The target is an Mth938-like domain-containing protein.

Target sequence: MDISLDTNAGDFQIRSYRDRAILINAREYREPLTLSLNKLDQHSLPETVEAITVSALKELKIQDYEAVLLGTGPELIQPSWEIIEAAQMMGAPLEVMSTGAACRTFTILSSEGRQVLAILYP

Starting nanobody, numbered sequentially along its chain: QVQLVESGGGMVQPGGSLRLSCAASGFTLDGAFLSWVRRAPGKGPEWVSTILIEIDLTNYADSVKGRFTISRDNAKNTLYLQMNSLKPEDTALYYCAARDYSLREEHWGQGTQVTVSS

Modelled complex:
Amino acid sequence: MDISLDTNAGDFQIRSYRDRAILINAREYREPLTLSLNKLDQHSLPETVEAITVSALKELKIQDYEAVLLGTGPELIQPSWEIIEAAQMMGAPLEVMSTGAACRTFTILSSEGRQVLAILYP
Amino acid sequence: QVQLVESGGGMVQPGGSLRLSCAASGFTLDGAFLSWVRRAPGKGPEWVSTILIEIDLTNYADSVKGRFTISRDNAKNTLYLQMNSLKPEDTALYYCAARDYSLREEHWGQGTQVTVSS
């Protein structure tokens, strides 16, 4: 039984992550994406974690969220110190983890109605 | 070649004010993290303030919030630190620093001394 579905206020449910594919609702995603309670976007991210820019963080308005997750793929990858420092300055530190961990954390936080942004690299 | 030259330090009584300047050459202020860092006698370096010009964002150490203001003047290619309500514990050598992560460059000035004593 998935109790979190009964309390989830968002439009998106992460169903699985495997083989570099994230299943969200009824669709698989194999390219980088951002996900919040009511928005999914694939046009704001570079192809690699290392290429994320400060401008991208500003455009995502990360300061508007209670938590900002960065899922770096099957394994943890350290992003540049530039974006770590920028996010901290914006008051919205990046929580860096594997994409699997980010998917699980997003599911918990979104089920509680928390304003979470997940930046996911399959 | 990037050069950073600080000025404006000096001796001041508690409660006084100073404005530090950091003149940059060979470097455009856009797109960089610009910081003030200080080193008090017998202590390691202490971060004071940073401005991230690309998104016009500033941040301060808790010890200086409300008293110090970081700013810039694009026409003069100069970074400033306005220091008000100075305290003896603000006594330090103040350095200007510029970081450009994409070029993996970090530049420092030689520092300007601020002394706050009664």

Every structure and effect on binding described here is a computed prediction, not a measurement.

Suppose Leu34→Met and Leu57→Val were present in the binder. Would it be predicted to bind the target more poorly?

Result: No, far better. The starting design has no reliable placement on the target, and this mutant gains one. Binder Val57, in the CDR2 loop, rests against target Met89 and Met90, whose flexible, nonpolar side chains suit a compact hydrophobic partner. Binder Met34, in CDR1, makes no lasting target contact, though it could influence the loops from within the fold. Neither mutation can be credited alone, and both are carried forward.

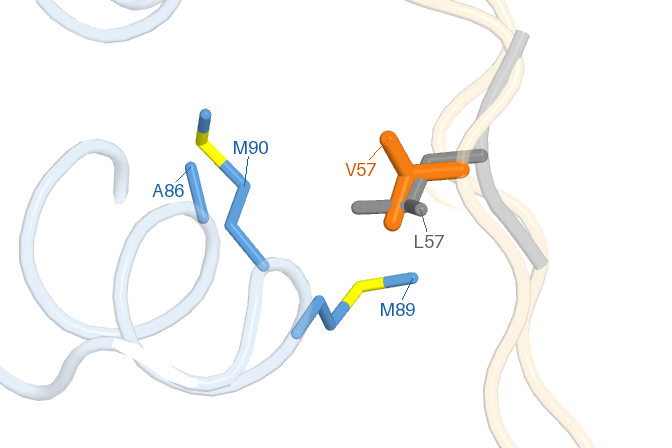
Leu57→Val beside target Ala86, Met89 and Met90, with the old side chain gray, the new one orange and target residues blue. Dashes in these pictures mark polar contacts in a single prediction; some don't hold up in repeat predictions, and the text doesn't count them.

Is predicted binding lower or higher after Ile51→Trp and Ile55→Glu in the binder's CDR2?

Result: Much lower, and both are dropped. Binder Ile51 only grazes target Met89, while binder Ile55 lies against target Val54, Lys58 and Met90. The mutant has no dependable binding position. Glutamate may be too polar for that patch, or tryptophan too bulky for its place.

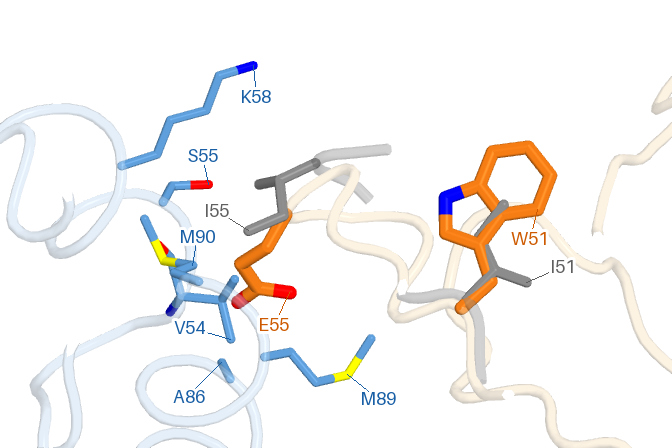
Ile55→Glu and Ile51→Trp, overlaid on the earlier pose near target Val54, Lys58, Met89 and Met90.

Is any binding benefit expected from Tyr101→Phe in the binder's CDR3?

Result: None. It is a large predicted liability, so tyrosine stays. Binder Tyr101 sits against target Trp81 and Glu82 and hydrogen-bonds to target Glu85. Phenylalanine keeps the ring and lacks only the hydroxyl, yet the docking becomes uncertain. This suggests that the polar tip matters beside these acidic residues.

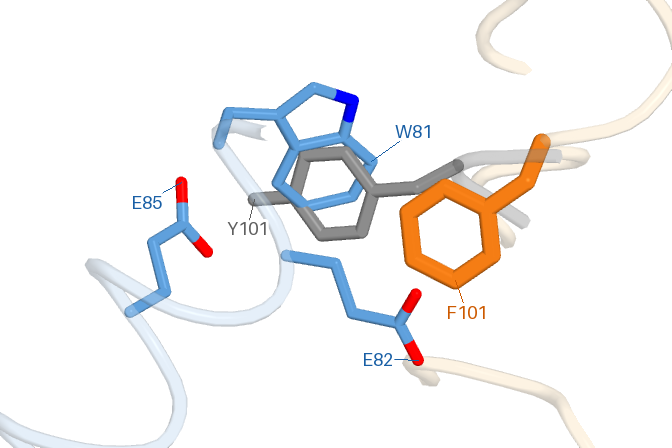
Tyr101→Phe beside target Trp81, Glu82 and Glu85.

Is the CDR3 mutant Arg99→Val predicted to be a stronger binder than the best design so far?

Result: No, far weaker. Binder Arg99 forms a salt bridge with target Glu85, and valine has neither the reach nor the charge to replace it. That loss probably explains why the mutant finds no clear position on the target. Arginine is kept.

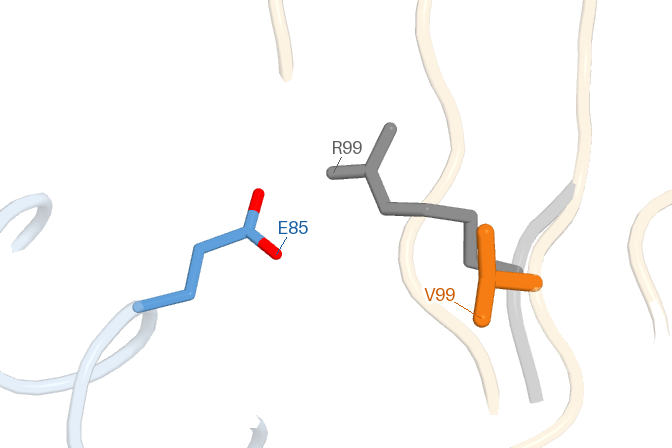
Arg99→Val, overlaid on the earlier pose near target Glu85.

Does Tyr101→Ile in the binder make the modelled association less stable?

Result: Yes, much less stable, and the mutation is discarded. Branched, nonpolar isoleucine offers no flat ring to target Trp81 and no side-chain hydrogen bond to target Glu85. No convincing complex remains, so hydrophobic character alone seems insufficient here.

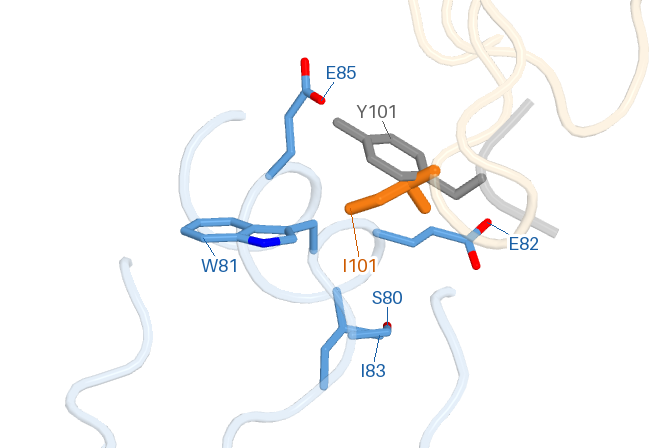
Tyr101→Ile, overlaid on the earlier pose near target Trp81, Glu82 and Glu85.

What effect does Ile51→Val in CDR2 have on the binder's predicted affinity?

Result: No discernible effect. Valine is one carbon smaller and brushes target Met89 just as isoleucine does. A marginal contact plausibly leaves little to gain or lose from such a modest trim. The best design so far keeps Ile51.

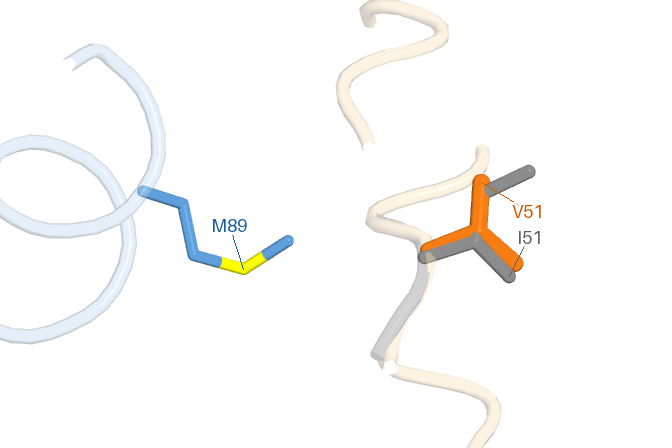
Ile51→Val beside target Met89.

Suppose the binder's CDR2 carried Leu52→Phe and Asn59→Phe. Would you expect a poorer binder?

Result: Yes, a far poorer one is predicted. Binder Leu52 nestles among target Val54, Ala86 and Met89, while binder Asn59 only skims that methionine. With both rings added, the placement is unreliable. Phenylalanine may crowd the space that leucine fills, but either mutation could be responsible, and neither is kept.

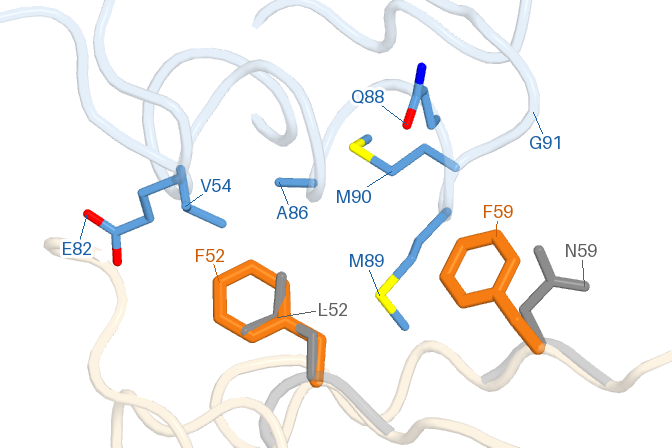
Leu52→Phe and Asn59→Phe, overlaid on the earlier pose near target Val54, Ala86 and Met89.

Is computed binding lower or higher after Ile53→Thr and Tyr101→Phe in the binder?

Result: Far lower, with no trustworthy docking, and both are set aside. Binder Ile53, in CDR2, has no persistent target contact to lose. Tyr101→Phe again removes the hydroxyl available to target Glu85. Since it is very damaging alone, this mutant says little about threonine except that it provides no rescue.

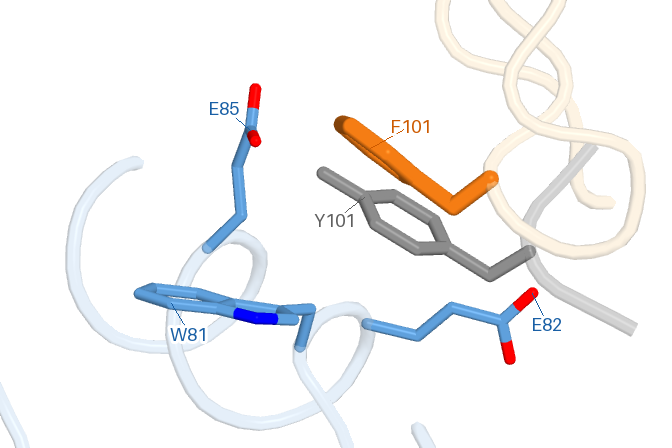
Tyr101→Phe with target Trp81, Glu82 and Glu85.

Is there any predicted binding benefit from Tyr101→Trp in the binder?

Result: None. It is a serious liability, and tyrosine remains. Tryptophan is aromatic and can donate a hydrogen bond, but it is larger and holds its donor in a different place. The binder no longer settles clearly against target Trp81, Glu82 and Glu85, which suggests that this site is selective about shape too.

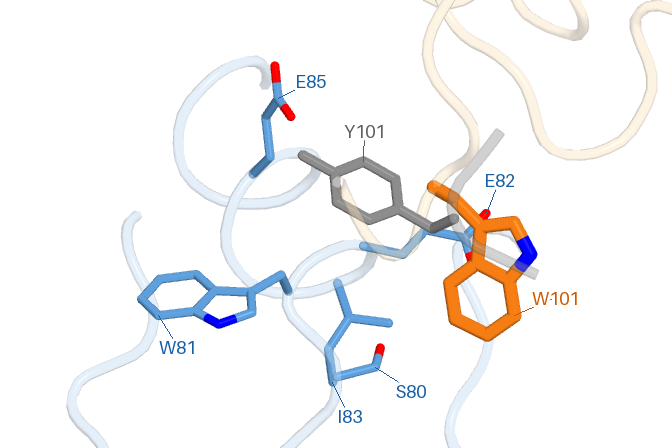
Tyr101→Trp, overlaid on the earlier pose near target Trp81, Glu82 and Glu85.

Is a binder with Glu54→Trp and Tyr101→Met predicted to be stronger than the best design so far?

Result: No, much weaker. Binder Glu54, in CDR2, lies near target Glu82, so replacing it could ease repulsion between negative charges. However, tryptophan adds considerable bulk, and methionine gives up tyrosine's ring and its hydrogen bond to target Glu85. Any relief is hidden in a mutant with no reliable placement, and both mutations are dropped.

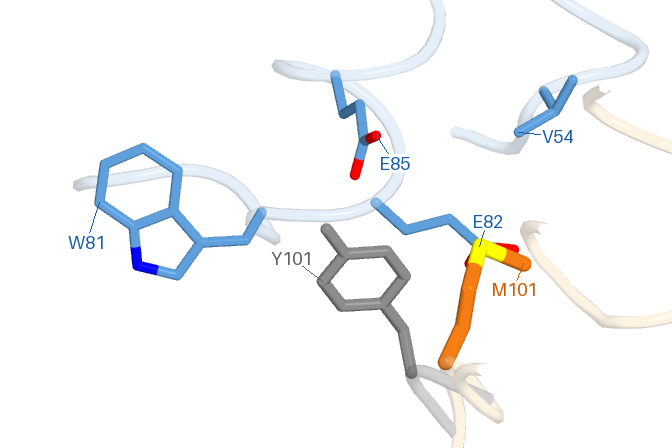
Tyr101→Met, overlaid on the earlier pose near target Val54, Trp81, Glu82 and Glu85.

Does Gly31→Lys in the binder's CDR1 make the predicted association less stable?

Result: No, it becomes far more stable, and Lys31 is carried forward. Neither glycine nor lysine here touches the target consistently, but contacts shift elsewhere. Binder Phe33 and Arg99 now lean on target Trp81, and binder Glu54 gains a hydrogen bond to the backbone of target Ser55. Meanwhile, binder Val57 loses contact with target Met90, and binder Tyr101 loses its hydrogen bond to target Glu85, so that particular bond is dispensable in this design. Replacing a flexible glycine may favor a loop shape that fits better, although the contacts do not establish the cause.

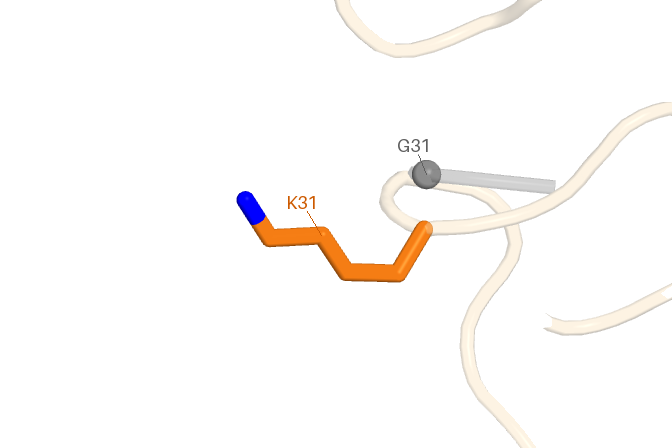
Gly31→Lys, with no target residue close enough to be drawn.

How does Ile55→Glu, made on its own, affect the binder's predicted affinity?

Result: It decreases sharply, so isoleucine stays. Binder Ile55 still contacts target Val54, Lys58 and Met90, whereas the mutant has no well-defined position. Glutamate might seem a natural partner for that lysine, but the patch probably offers mostly nonpolar surface, including lysine's hydrocarbon stem. This mutation is damaging even without Ile51→Trp.

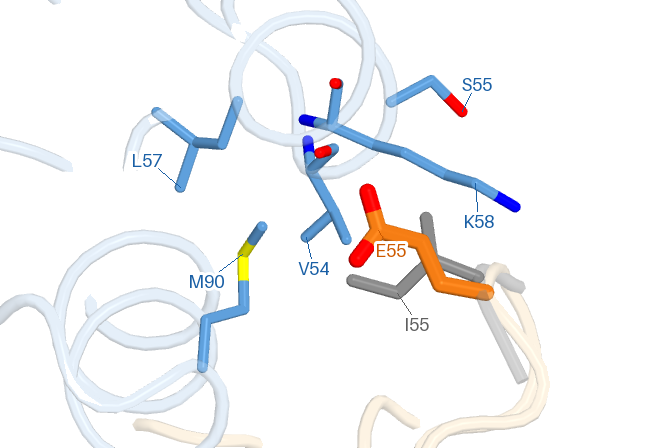
Ile55→Glu, overlaid on the earlier pose near target Val54, Lys58 and Met90.

Suppose Val57→Leu and Tyr101→Met were present in the binder. Would its predicted binding be poorer?

Result: Yes, far poorer, and neither is adopted. Binder Val57 rests on target Met89. Binder Tyr101 now lies against target Val54 and Glu82, with a backbone hydrogen bond to target Trp81. Restoring the longer leucine and removing the ring leaves the docking uncertain. Losing tyrosine is a likely cause, given the earlier mutants, but leucine may contribute.

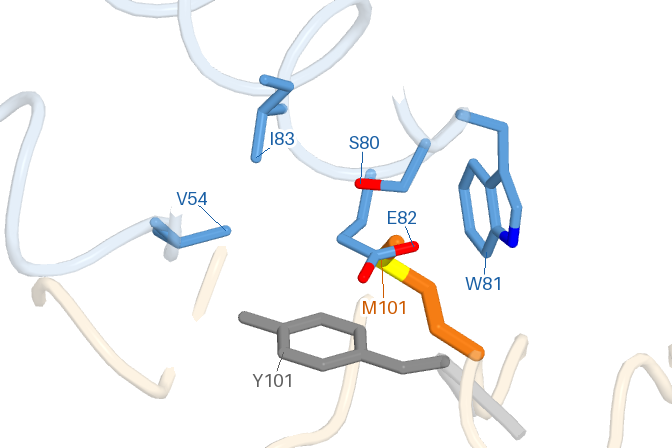
Tyr101→Met, overlaid on the earlier pose near target Val54, Trp81 and Glu82.

Is modelled binding lower or higher after Thr28→Ser in the binder's CDR1?

Result: Higher, and Ser28 joins the best design so far. Serine keeps the hydroxyl and sheds a methyl group, and neither residue maintains contact with the target. Elsewhere, binder Arg104 in CDR3 gains a salt bridge to target Glu82. That pairing may account for the improvement, but how the mutation encourages it is unclear.

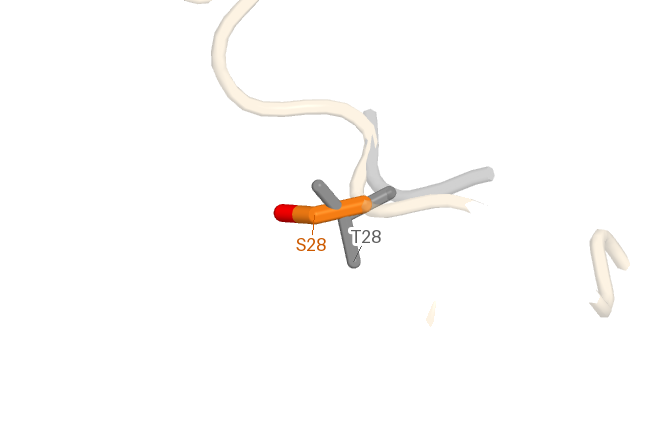
Thr28→Ser, with no target residue near enough to be shown.

Is any binding benefit predicted from Thr50→Trp and Glu54→Gln in the binder's CDR2?

Result: None. The pair is a major liability and is discarded. Binder Thr50 touches target Met89, while binder Glu54 lies against target Val54 and hydrogen-bonds to both the backbone and side chain of target Ser55. The mutant lacks a convincing fit. Tryptophan may crowd the methionine, and neutral glutamine may accept those hydrogen bonds less well.

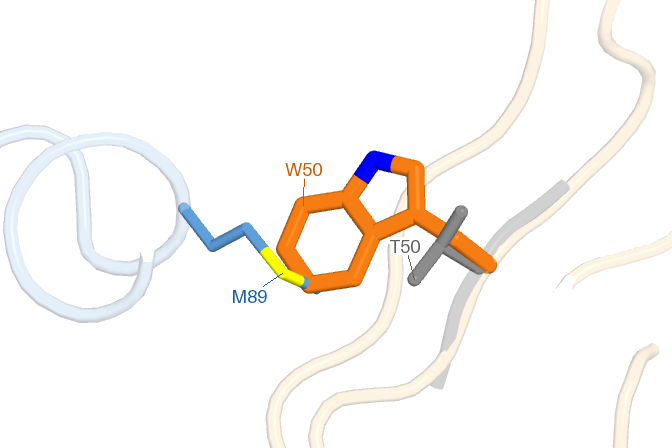
Thr50→Trp, overlaid on the earlier pose near target Met89.

Is the Leu52→Lys mutant expected to be a stronger binder than the best design so far?

Result: No, it is predicted to be far weaker. Binder Leu52 meets target Val54, Ala86 and Met89, whose side chains cannot compensate a buried charge. The cost of stripping water from lysine there probably explains why the docking becomes unreliable. Leucine is retained.

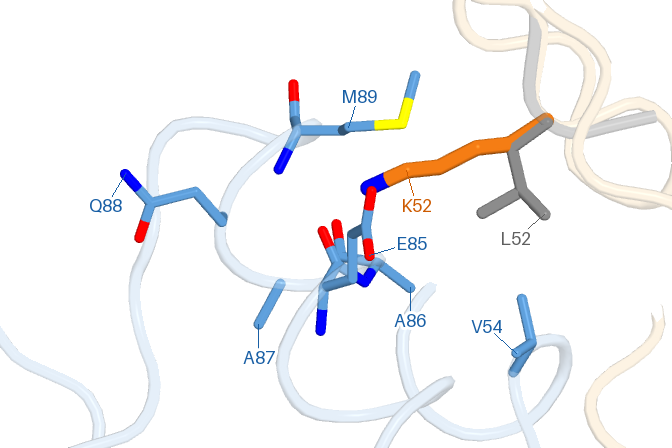
Leu52→Lys, overlaid on the earlier pose near target Val54, Ala86 and Met89.

Does Phe33→Arg in the binder's CDR1 make the computed association less stable?

Result: Yes, far less stable, so phenylalanine stays. Binder Phe33 spans target Trp81, Glu82, Glu85, Ala86 and Met89 along one face of a helix. Arginine could in principle pair with the glutamates, yet no clear complex emerges. The ring's broad, nonpolar fit seems to matter more here than an opposite charge.

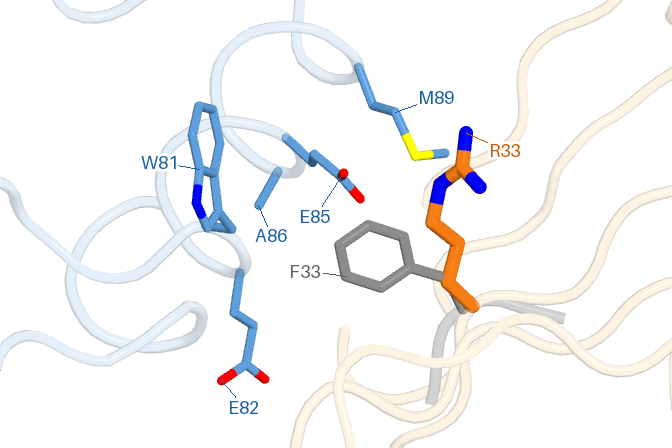
Phe33→Arg beside target Trp81, Glu82, Glu85, Ala86 and Met89.

What do Val57→Met and Arg104→Asn do to the binder's predicted affinity?

Result: It falls steeply, and both are rejected. Binder Val57 contacts target Met89, and binder Arg104 pairs with target Glu82, but the mutant cannot be placed reliably. Methionine may be too long for valine's spot, while short, neutral asparagine cannot form the salt bridge. Their separate effects are unknown.

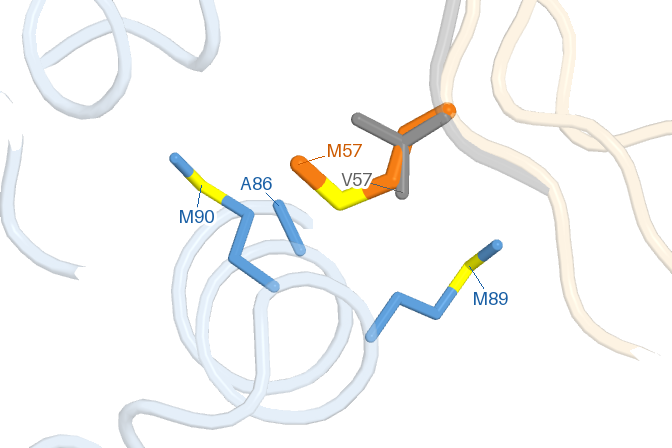
Val57→Met, overlaid on the earlier pose near target Ala86, Met89 and Met90.

Suppose the binder carried Glu54→Ile. Would it be a poorer binder in the prediction?

Result: Yes, a much poorer one, and glutamate is kept. Isoleucine could plausibly still touch target Val54, but its side chain cannot make glutamate's hydrogen bonds to target Ser55. The mutant's position is uncertain, suggesting that this spot needs a polar partner.

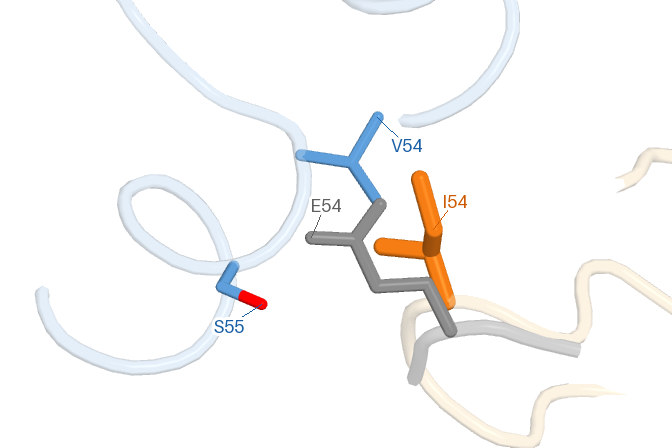
Glu54→Ile, overlaid on the earlier pose near target Val54 and Ser55.

The best design overall carries Thr28→Ser, Gly31→Lys, Leu34→Met and Leu57→Val. It is predicted to bind far better than the starting nanobody, with a confidently modelled interface.

Final sequence: QVQLVESGGGMVQPGGSLRLSCAASGFSLDKAFMSWVRRAPGKGPEWVSTILIEIDVTNYADSVKGRFTISRDNAKNTLYLQMNSLKPEDTALYYCAARDYSLREEHWGQGTQVTVSS

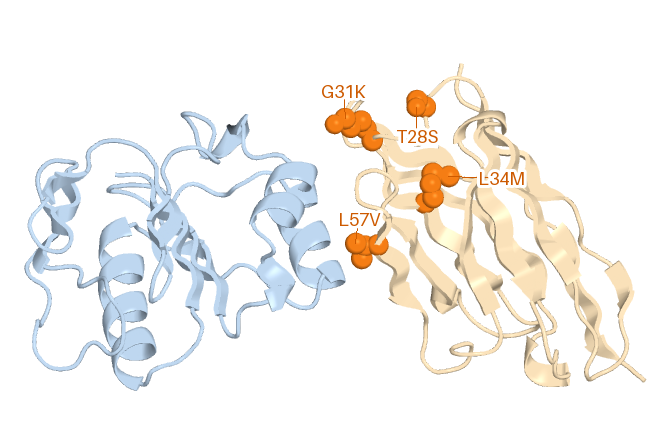
The final complex, with the target pale blue, the binder pale orange and the side chains that differ from the start as orange spheres.

Against this target, the predictions favor a binder that covers the nonpolar helical surface formed by target Val54, Ala86, Met89 and Met90. Binder Leu52 and Ile55 supply medium-sized aliphatic side chains, and the ring of binder Phe33 extends the cover to target Trp81. Compact binder Thr50 and Val57 sit against target Met89.

Around that patch, they favor specific polar partners: binder Glu54 for target Ser55, and binder Arg99 and Arg104 for target Glu85 and Glu82, respectively. Binder position 101 calls for tyrosine against target Val54, Trp81 and Glu82, and even other aromatic residues substitute poorly. Binder Lys31 and Ser28 appear to help indirectly, so loop positions outside the contact surface also deserve attention.

The predictions argue against putting charges at binder positions 33, 52 and 55, even where an opposite charge lies nearby, and against exchanging binder Glu54 or Arg99 for a nonpolar residue. Extra bulk in CDR2 also looks unfavorable, although that evidence comes mainly from paired mutations.